The target is an acylphosphatase from Bacteroidota, or possibly one domain of that protein. The binder is a nanobody of 117 residues, numbered sequentially along the chain rather than by an antibody convention. All structures here are computed, and every gain, loss or lack of change in binding is likewise a computational estimate.

Target sequence: MKAVKISVRGKVQGVFFRASAKHQAKSLSLVGWCRNEADGSVLINIEGKEQDVNDFIDWCSLGPELSKVEEVMVELIPVTQGFEDFEIRR

Starting nanobody: QVQLQESGGGLVQAGGSLRLSCAASGSLSSDYEVGWYRQAPGKQRELVAVIDGDKEAVADSVKGRFTISRDNAKNTVYLQMDSLRPEDTAVYYCNAFDEEDGDDPYWGQGTQVTVSS

Predicted complex (target, then binder):
């Protein structure tokens, strides 16, 4: 089990990034949340199997079709096992 | 439960304009995201425009020609299509993600846009 907090910067808000992240997380059986930040970034907290977390991080560098991802910053965090699904937050 | 209805499609000459509407019936949160997609015969569905609060984007293929906007009082999202070309011919669909429902997006039935040369 691995958990990370991811900050994604670039043209990443208003491009379905959060909706696409939810789809990606569910396809990889990952749980957690994502939200838009006031500074224009998307913040994502995910946990699950290490390989699946790593695959999600790789996807973040591509992003959805209309996005332009410029930076992906990843921080390891403690696994909580406190999530049951992946949700979009405000 | 939410239902989406697209309208505003039709036949238009190249260079003309159309405005599509995506009207939602039922209850959506104030932070729902709306996208417009199109699908031409024999092609994959492609994302054309997205609006999420006050942020928006359009595909490069329609940049400068299509504009997406929202009227929250009418619970409706618009796609203004200017300088239309025959390659814009497709069925146009809207969808909406509502953060409170959290699952699959709501989809409309689609509206046909045909651009003649």
């Amino acid at each position: 089990m691995k958990a990370v907090k991811i900050s994604v910067r670039g043209k990443v808000q208003g491009v379905f990034f959060r909706a696409s992240a939810k789809h990606q997380a569910k396809s990889l059986s990952l749980v957690g949340w994502c939200r838009n930040e006031a500074d224009g970034s998307v913040l994502i907290n995910i946990e699950g199997k290490e390989q699946d977390v790593n695959d999600f991080i790789d996807w973040c560098s591509l992003g959805p079709e209309l996005s332009k991802v410029e930076e992906v910053m990843v921080e390891l965090i403690p696994v909580t096992q406190g999530f049951e699904d992946f949700e979009i937050r405000r | 439960q939410v239902q989406l209805q697209e309208s505003g499609g039709g036949l238009v000459q190249a260079g003309g304009s159309l405005r599509l509407s995506c009207a939602a019936s039922g209850s959506l949160s104030s932070d729902y995201e709306v996208g417009w997609y199109r699908q031409a015969p024999g092609k994959q569905r492609e994302l054309v425009a997205v609006i999420d609060g006050d942020k928006e984007a359009v595909a490069d293929s329609v940049k400068g020609r299509f504009t997406i906007s929202r009227d929250n009082a009418k619970n409706t999202v618009y796609l203004q299509m200017d300088s239309l070309r025959p390659e814009d011919t497709a069925v146009y669909y809207c969808n909406a993600f509502d953060e409170e429902d959290g699952d699959d997006p709501y989809w409309g039935q689609g509206t046909q846009v045909t651009v003649s040369s």

The site centres on a target loop, Q13 to F16, and the following helix, which carries R18 and A19. The target's N36, L66 and C-terminal R90 border it. At the start, the binder's E33, Y37, L47 and V50 gather around target F16, while binder D52 forms a salt bridge with target R18 and a hydrogen bond with target N36.

## Design 1: position 50

Changing V to T at position 50 in CDR2 is predicted to be tolerated, with binding about the same. The valine lies against the target's G14, V15 and F16. Threonine keeps the F16 contact and hydrogen bonds to the G14 backbone, which may compensate for its smaller nonpolar surface. The starting nanobody remains the best design so far.

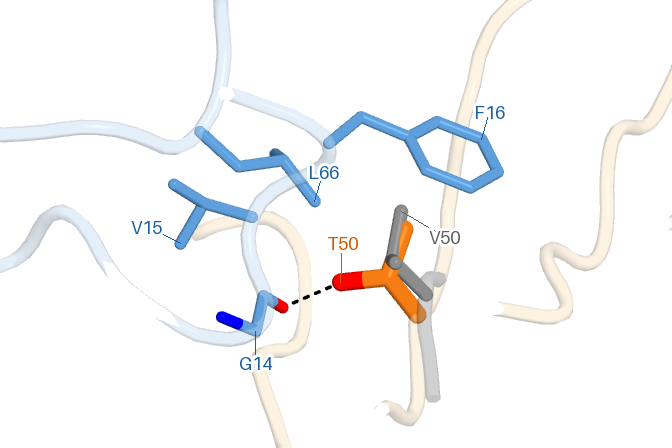
V to T at position 50 near target G14, V15, F16 and L66, with the old side chain in gray, the new one in orange and target residues in blue. Dashes in these pictures mark polar contacts in a single prediction; the text counts only contacts that most of the models share.

## Design 2: positions 30 and 31

Two CDR1 substitutions, S to Q at position 30 and D to E at position 31, are predicted to leave binding essentially unchanged. Neither residue at 30 holds a lasting contact with the target. The longer acid at 31 turns a simple contact with target R90 into a salt bridge, perhaps worth little at the end of the chain. Neither substitution is kept.

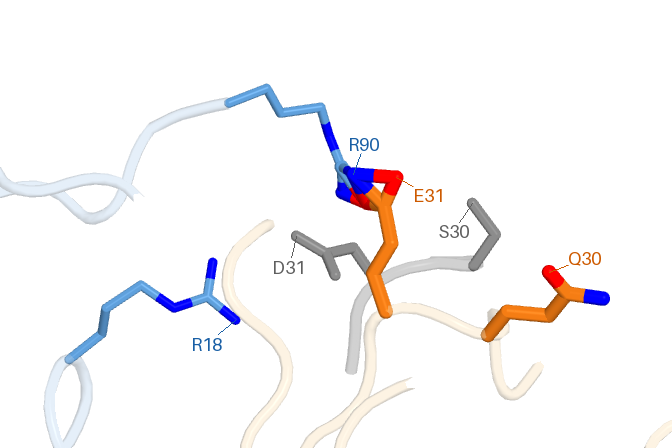
S to Q at position 30 and D to E at position 31, with target R18 and R90.

## Design 3: positions 95 and 97

With N to D at position 95 and F to W at position 97, both in CDR3, the nanobody is expected to be a weaker binder. Binder N95 had grazed target F16, and binder F97 had rested on target A19. The variant cannot be placed reliably, so its contacts are unknown. Either a charge beside the target's ring or a bulkier aromatic could be responsible, and both are dropped.

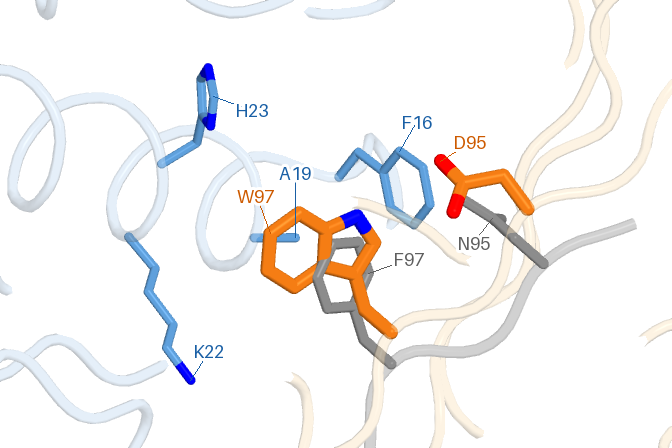
N to D at position 95 and F to W at position 97, with target F16, A19, K22 and H23.

## Design 4: position 31

Substituting D to Y at position 31 is predicted to boost binding. Like the aspartate, the tyrosine lies against target R90, but its ring offers the arginine a broader surface. Binder E99 also gains a salt bridge with target R18, so part of the benefit may be indirect. This becomes the best design so far.

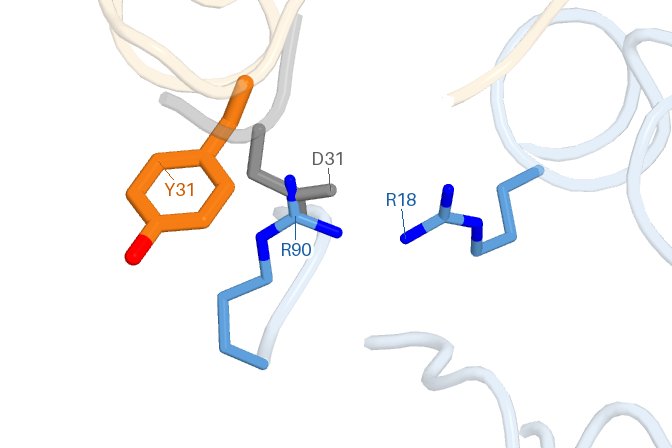
D to Y at position 31, with target R18 and R90.

## Design 5: positions 50 and 103

Combining V to A at position 50 with D to Y at position 103 in CDR3 is predicted to diminish binding sharply. Alanine still touches target V15 and F16. Position 103 goes from brushing target K22 to a backbone hydrogen bond with it. Binder N95 and F97 also gain contact with target F16, and binder D104 pairs with target K26. These gains do not explain the decline, though alanine may fill the space less well. The pair is discarded.

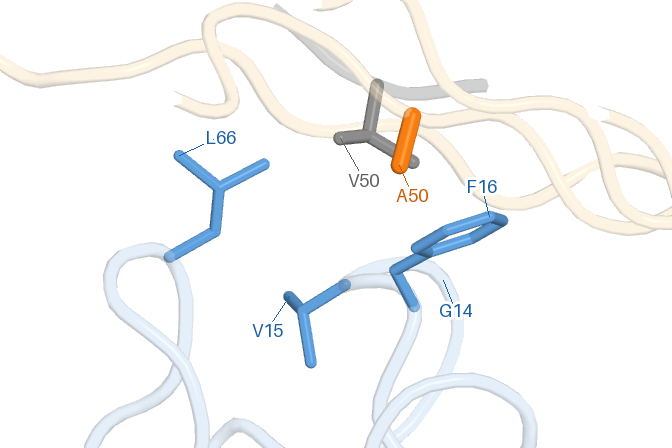
V to A at position 50, with target G14, V15, F16 and L66.

## Design 6: positions 52 and 57

In CDR2, D to E at position 52 together with A to R at position 57 is predicted to be severely damaging. No dependable binding geometry emerges to replace the salt bridge from binder D52 to target R18 or the contact from binder A57 to target L66. The longer acid may overshoot, or arginine may crowd the leucine. Neither is retained.

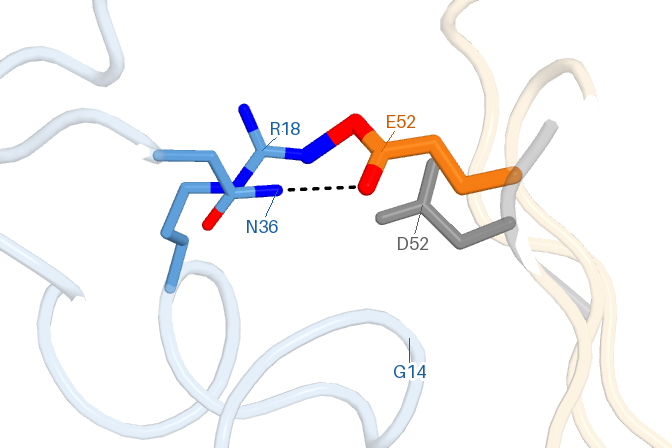
D to E at position 52, with target G14, R18 and N36.

## Design 7: position 97

The substitution F to V at position 97 is expected to give a weaker binder. In the best design so far, the phenylalanine spans target A19 and I88. Valine touches target F16 and A19 but no longer reaches I88, suggesting that it covers this nonpolar patch less fully. Phenylalanine stays.

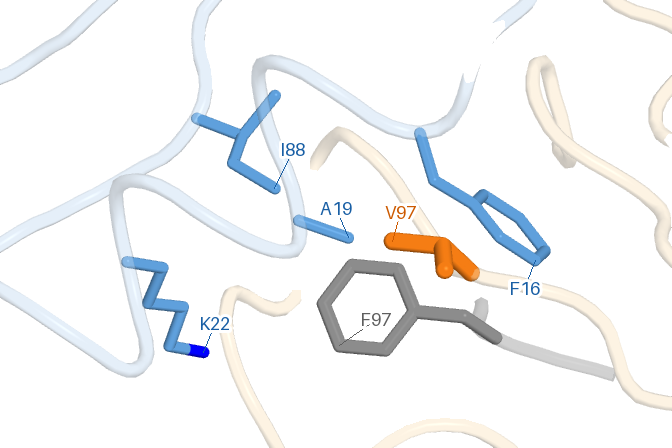
F to V at position 97, with target F16, A19, K22 and I88.

## Design 8: position 52

On its own, D to T at position 52 is predicted to diminish binding greatly. Neutral threonine cannot reproduce the salt bridge to target R18, and the modelled complex becomes uncertain. Since glutamate also appeared in an unfavorable design, both charge and length may matter, although only the threonine is tested alone. Aspartate is retained.

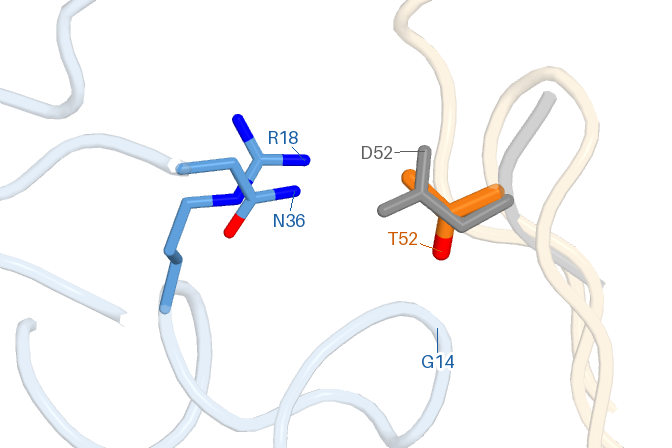
D to T at position 52, with target G14, R18 and N36.

## Design 9: positions 55 and 57

The CDR2 pair K to T at position 55 and A to M at position 57 is expected to make a much weaker binder. Binder K55 had only skimmed target Q13 and G14, while binder A57 sat against target L66. The variant has no trustworthy placement. As in design 6, a long side chain at 57 may lack room, but the lysine's loss could also matter. Both are set aside.

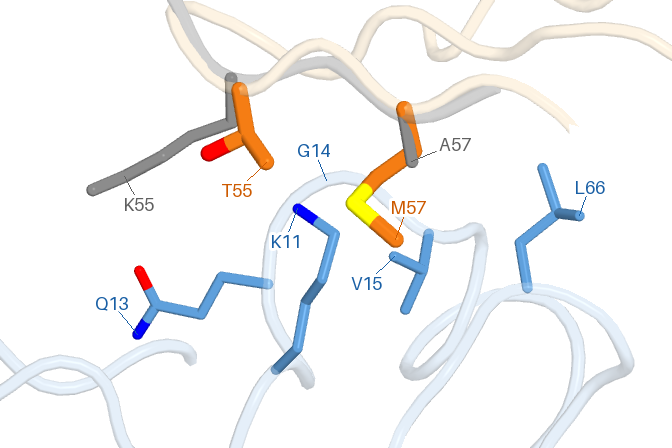
K to T at position 55 and A to M at position 57, laid onto the earlier design's pose, with target K11, Q13, G14, V15 and L66.

## Design 10: positions 31 and 55

Making Y to Q at position 31 and K to D at position 55 is predicted to be highly damaging. This removes the ring lying on target R90 and reverses the charge near target Q13 and G14. How the variant would sit is unresolved, and the two effects cannot be separated. The best design so far is unchanged.

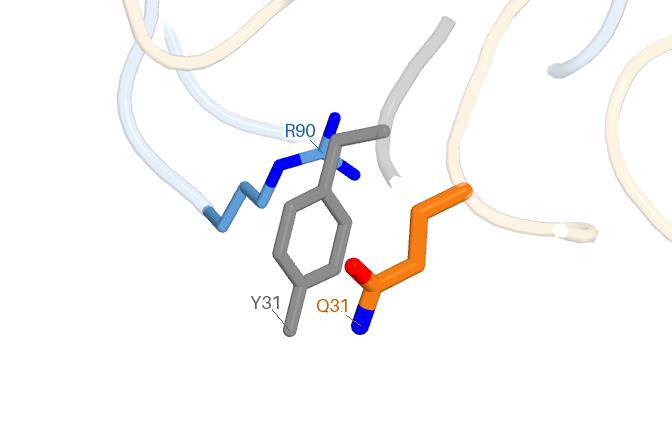
Y to Q at position 31, with target R90.

## Design 11: positions 50 and 102

The design with V to S at position 50 and G to N at position 102 in CDR3 is expected to be a weaker binder. Serine keeps target F16, gives up V15 and hydrogen bonds to the G14 backbone. Asparagine preserves the glycine's backbone bond to target K22, adds hydrogen bonds to K22 and the I88 backbone, and touches target E87. Binder E33 and D52 gain hydrogen bonds too.

Extra polar contacts thus need not improve the prediction. The results at 50 fit a preference for the branched shape of valine and threonine, though alanine and serine each came with another substitution. The pair is not kept.

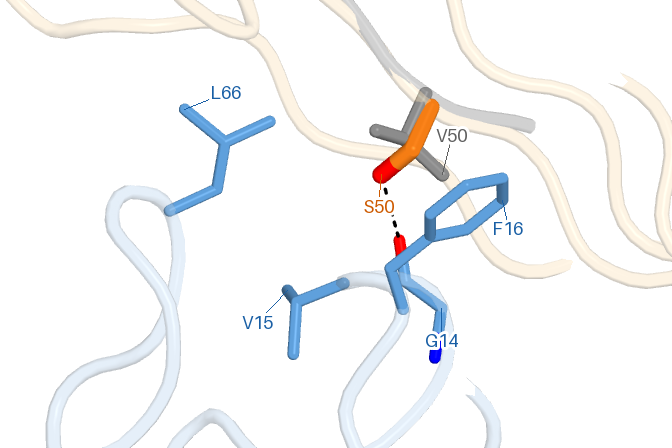
V to S at position 50, with target G14, V15, F16 and L66.

## Design 12: position 31

Going from Y to G at position 31 is predicted to diminish binding. Glycine hardly reaches target R90, and binder A57 loses its contact with target L66. The ring apparently supplies useful surface in this setting, and glycine may also loosen CDR1. Tyrosine is carried forward.

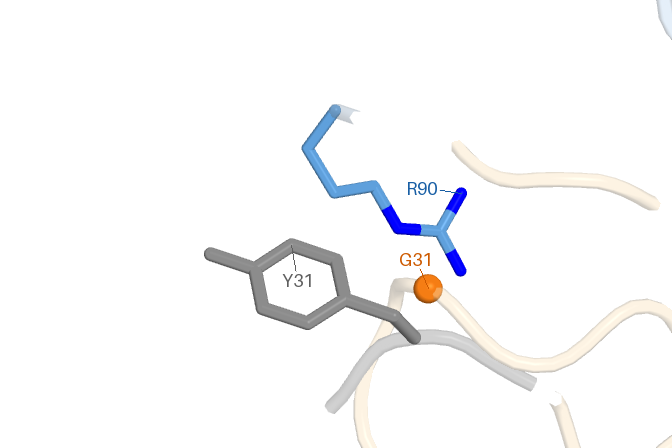
Y to G at position 31, with target R90.

## Design 13: positions 35 and 97

Pairing G to S at position 35, at the end of CDR1, with F to L at position 97 is predicted to be very damaging. Binder G35 had lightly touched target F16, and binder F97 had covered target A19 and I88. With the variant's orientation uncertain, crowding at 35 and poorer coverage at 97 are both plausible. Neither substitution is adopted.

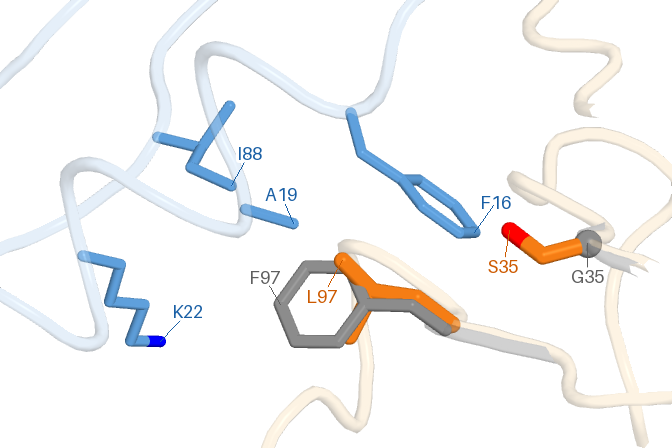
G to S at position 35 and F to L at position 97, laid onto the earlier design's pose, with target F16, A19, K22 and I88.

## Design 14: positions 35 and 99

With G to T at position 35 and E to D at position 99 in CDR3, the design is expected to be a far weaker binder. Binder E99 had formed salt bridges with target R18 and R90 while touching I88. A shorter acid might not span them, and threonine might intrude on target F16, but no reliable complex is available to tell. Both are dropped.

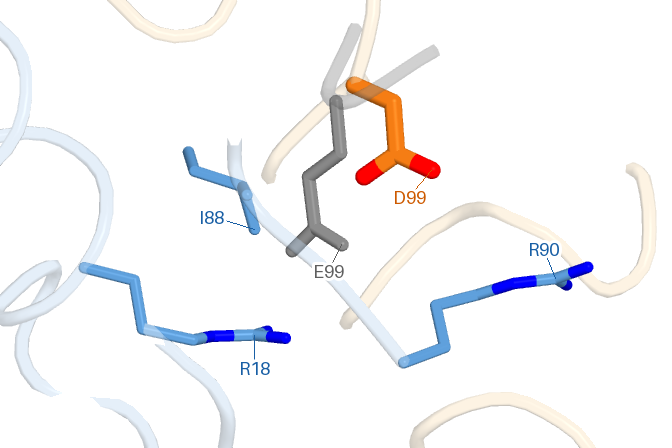
E to D at position 99, with target R18, I88 and R90.

## Design 15: positions 57 and 99

Introducing A to S at position 57 and E to Y at position 99 is predicted to boost binding substantially. Serine keeps the contact with target L66 and adds a hydrogen bond to the target's G14 backbone. Tyrosine gives up the glutamate's salt bridges and lies across target R18, A19 and I88.

Nearby, binder F97 loses target I88 as binder Y31 gains it, along with a hydrogen bond to target R18. Binder S30 now hydrogen bonds to target R90. A small polar group at 57 and a broad ring at 99 both seem to fit, though neither can be credited alone. This is now the best design so far.

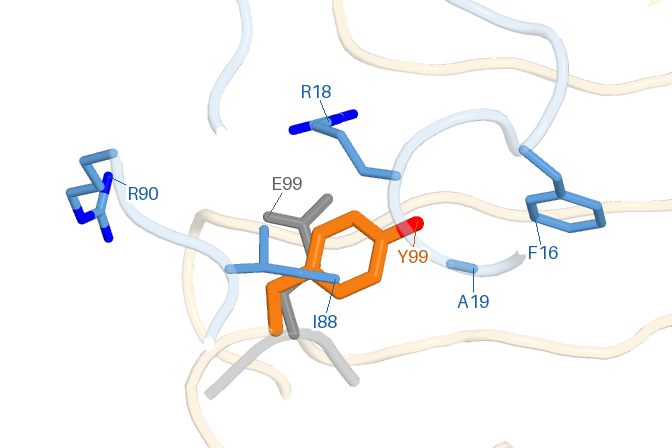
E to Y at position 99, with target F16, R18, A19, I88 and R90.

## Design 16: positions 31 and 35

The combination of Y to F at position 31 and G to L at position 35 is predicted to diminish binding steeply. Binder Y31 had lain along target I88 to R90, hydrogen bonding to R18 and the R89 backbone. Phenylalanine only brushes R90. Leucine presses on target F16, while binder S30 loses target R90 and binder E33 loses target V15 and R18. The added bulk may displace CDR1, or the missing hydroxyl may release it. The pair is discarded.

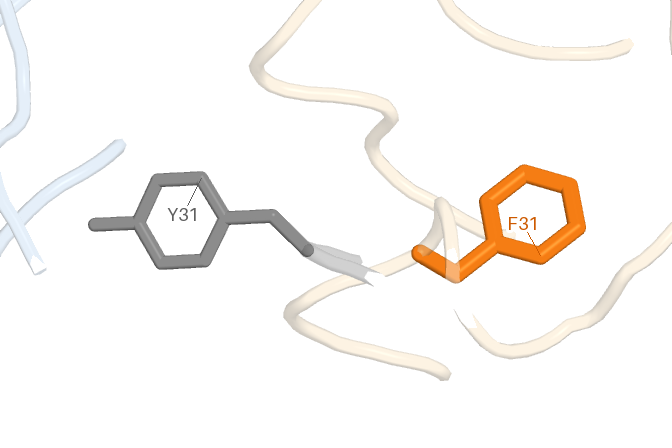
Y to F at position 31, with the old binder laid onto the new pose and no target residue close enough to be drawn.

## Design 17: positions 31 and 56

Changing Y to D at position 31 and E to T at position 56 in CDR2 is predicted to be advantageous. Aspartate trades the tyrosine's broad contacts for a salt bridge with target R18, while binder E33 loses its own bridge to that arginine. Threonine keeps the backbone hydrogen bond to target K11. Binder Y99 gains a bond to the target's A19 backbone, and binder D103 leaves target K22.

Position 31 thus returns to its starting residue. With binder Y99 covering target I88, a ring at 31 may be less useful than before, although the gain could also come from position 56. This becomes the best design so far.

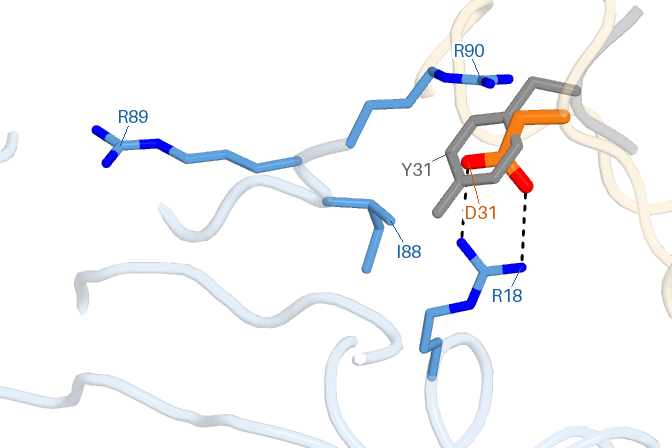
Y to D at position 31, with target R18, I88, R89 and R90.

## Design 18: positions 35 and 58

Together, G to R at position 35 and V to P at position 58 in CDR2 are expected to yield a much weaker binder. The original residues only graze target F16 and L66, respectively, and the variant finds no convincing placement. Arginine may crowd the target's ring, and proline may distort the binder's backbone. Neither is kept.

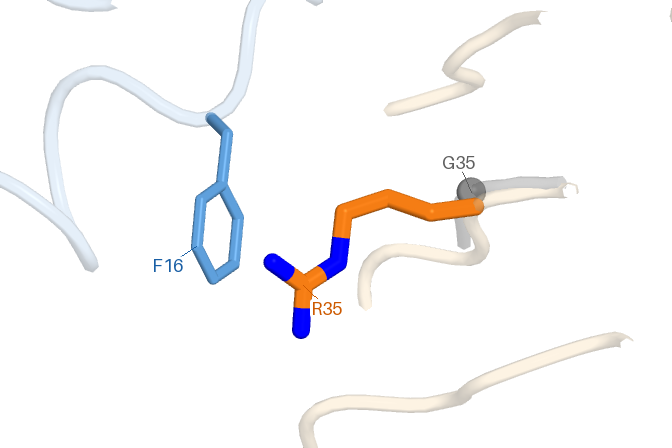
G to R at position 35, with target F16.

## The resulting nanobody

The best overall is design 17, which is expected to be a far stronger binder than the start and has a confidently modelled interface. Its net substitutions are E to T at position 56, A to S at position 57 and E to Y at position 99.

Final nanobody: QVQLQESGGGLVQAGGSLRLSCAASGSLSSDYEVGWYRQAPGKQRELVAVIDGDKTSVADSVKGRFTISRDNAKNTVYLQMDSLRPEDTAVYYCNAFDYEDGDDPYWGQGTQVTVSS

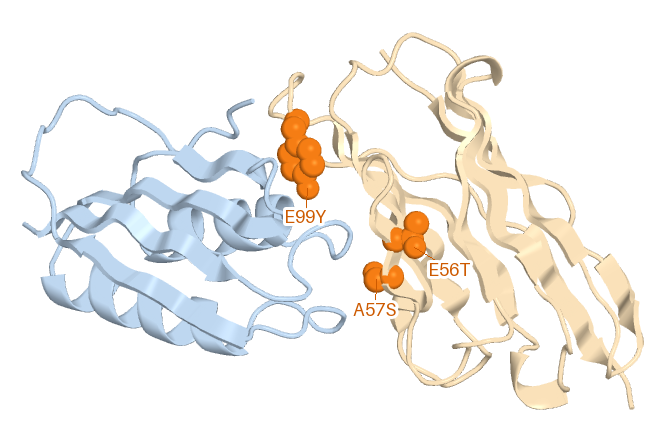
The whole final complex, with the target in pale blue, the binder in pale orange and side chains that differ from the start as orange spheres.

## What this target wants

The predictions favor a largely nonpolar cradle for target F16, built from binder Y37, L47, V50 and F97, with binder E33 hydrogen bonding to the loop's backbone. Position 50 suits valine or threonine, and position 97 fares best with phenylalanine. Around target R18 they favor aspartate at binder position 52, which also bonds to target N36, and tyrosine at 99, extending over target A19 and I88.

The preference at binder position 31 seems to depend on its neighbours: tyrosine alongside E99, and aspartate in the design carrying Y99 and T56. At the edges, binder S30 and E100 hold target R90, K55 rests on target Q13, the T56 backbone bonds to target K11, and a small serine at 57 meets target G14 and L66.

The clearest substitutions to avoid, each predicted to be damaging alone, are threonine at 52, valine at 97 and glycine at 31. The predictions also disfavor any tested replacement of binder G35 or K55, long side chains at 57 and smaller ones at 50, although that evidence comes entirely from paired substitutions.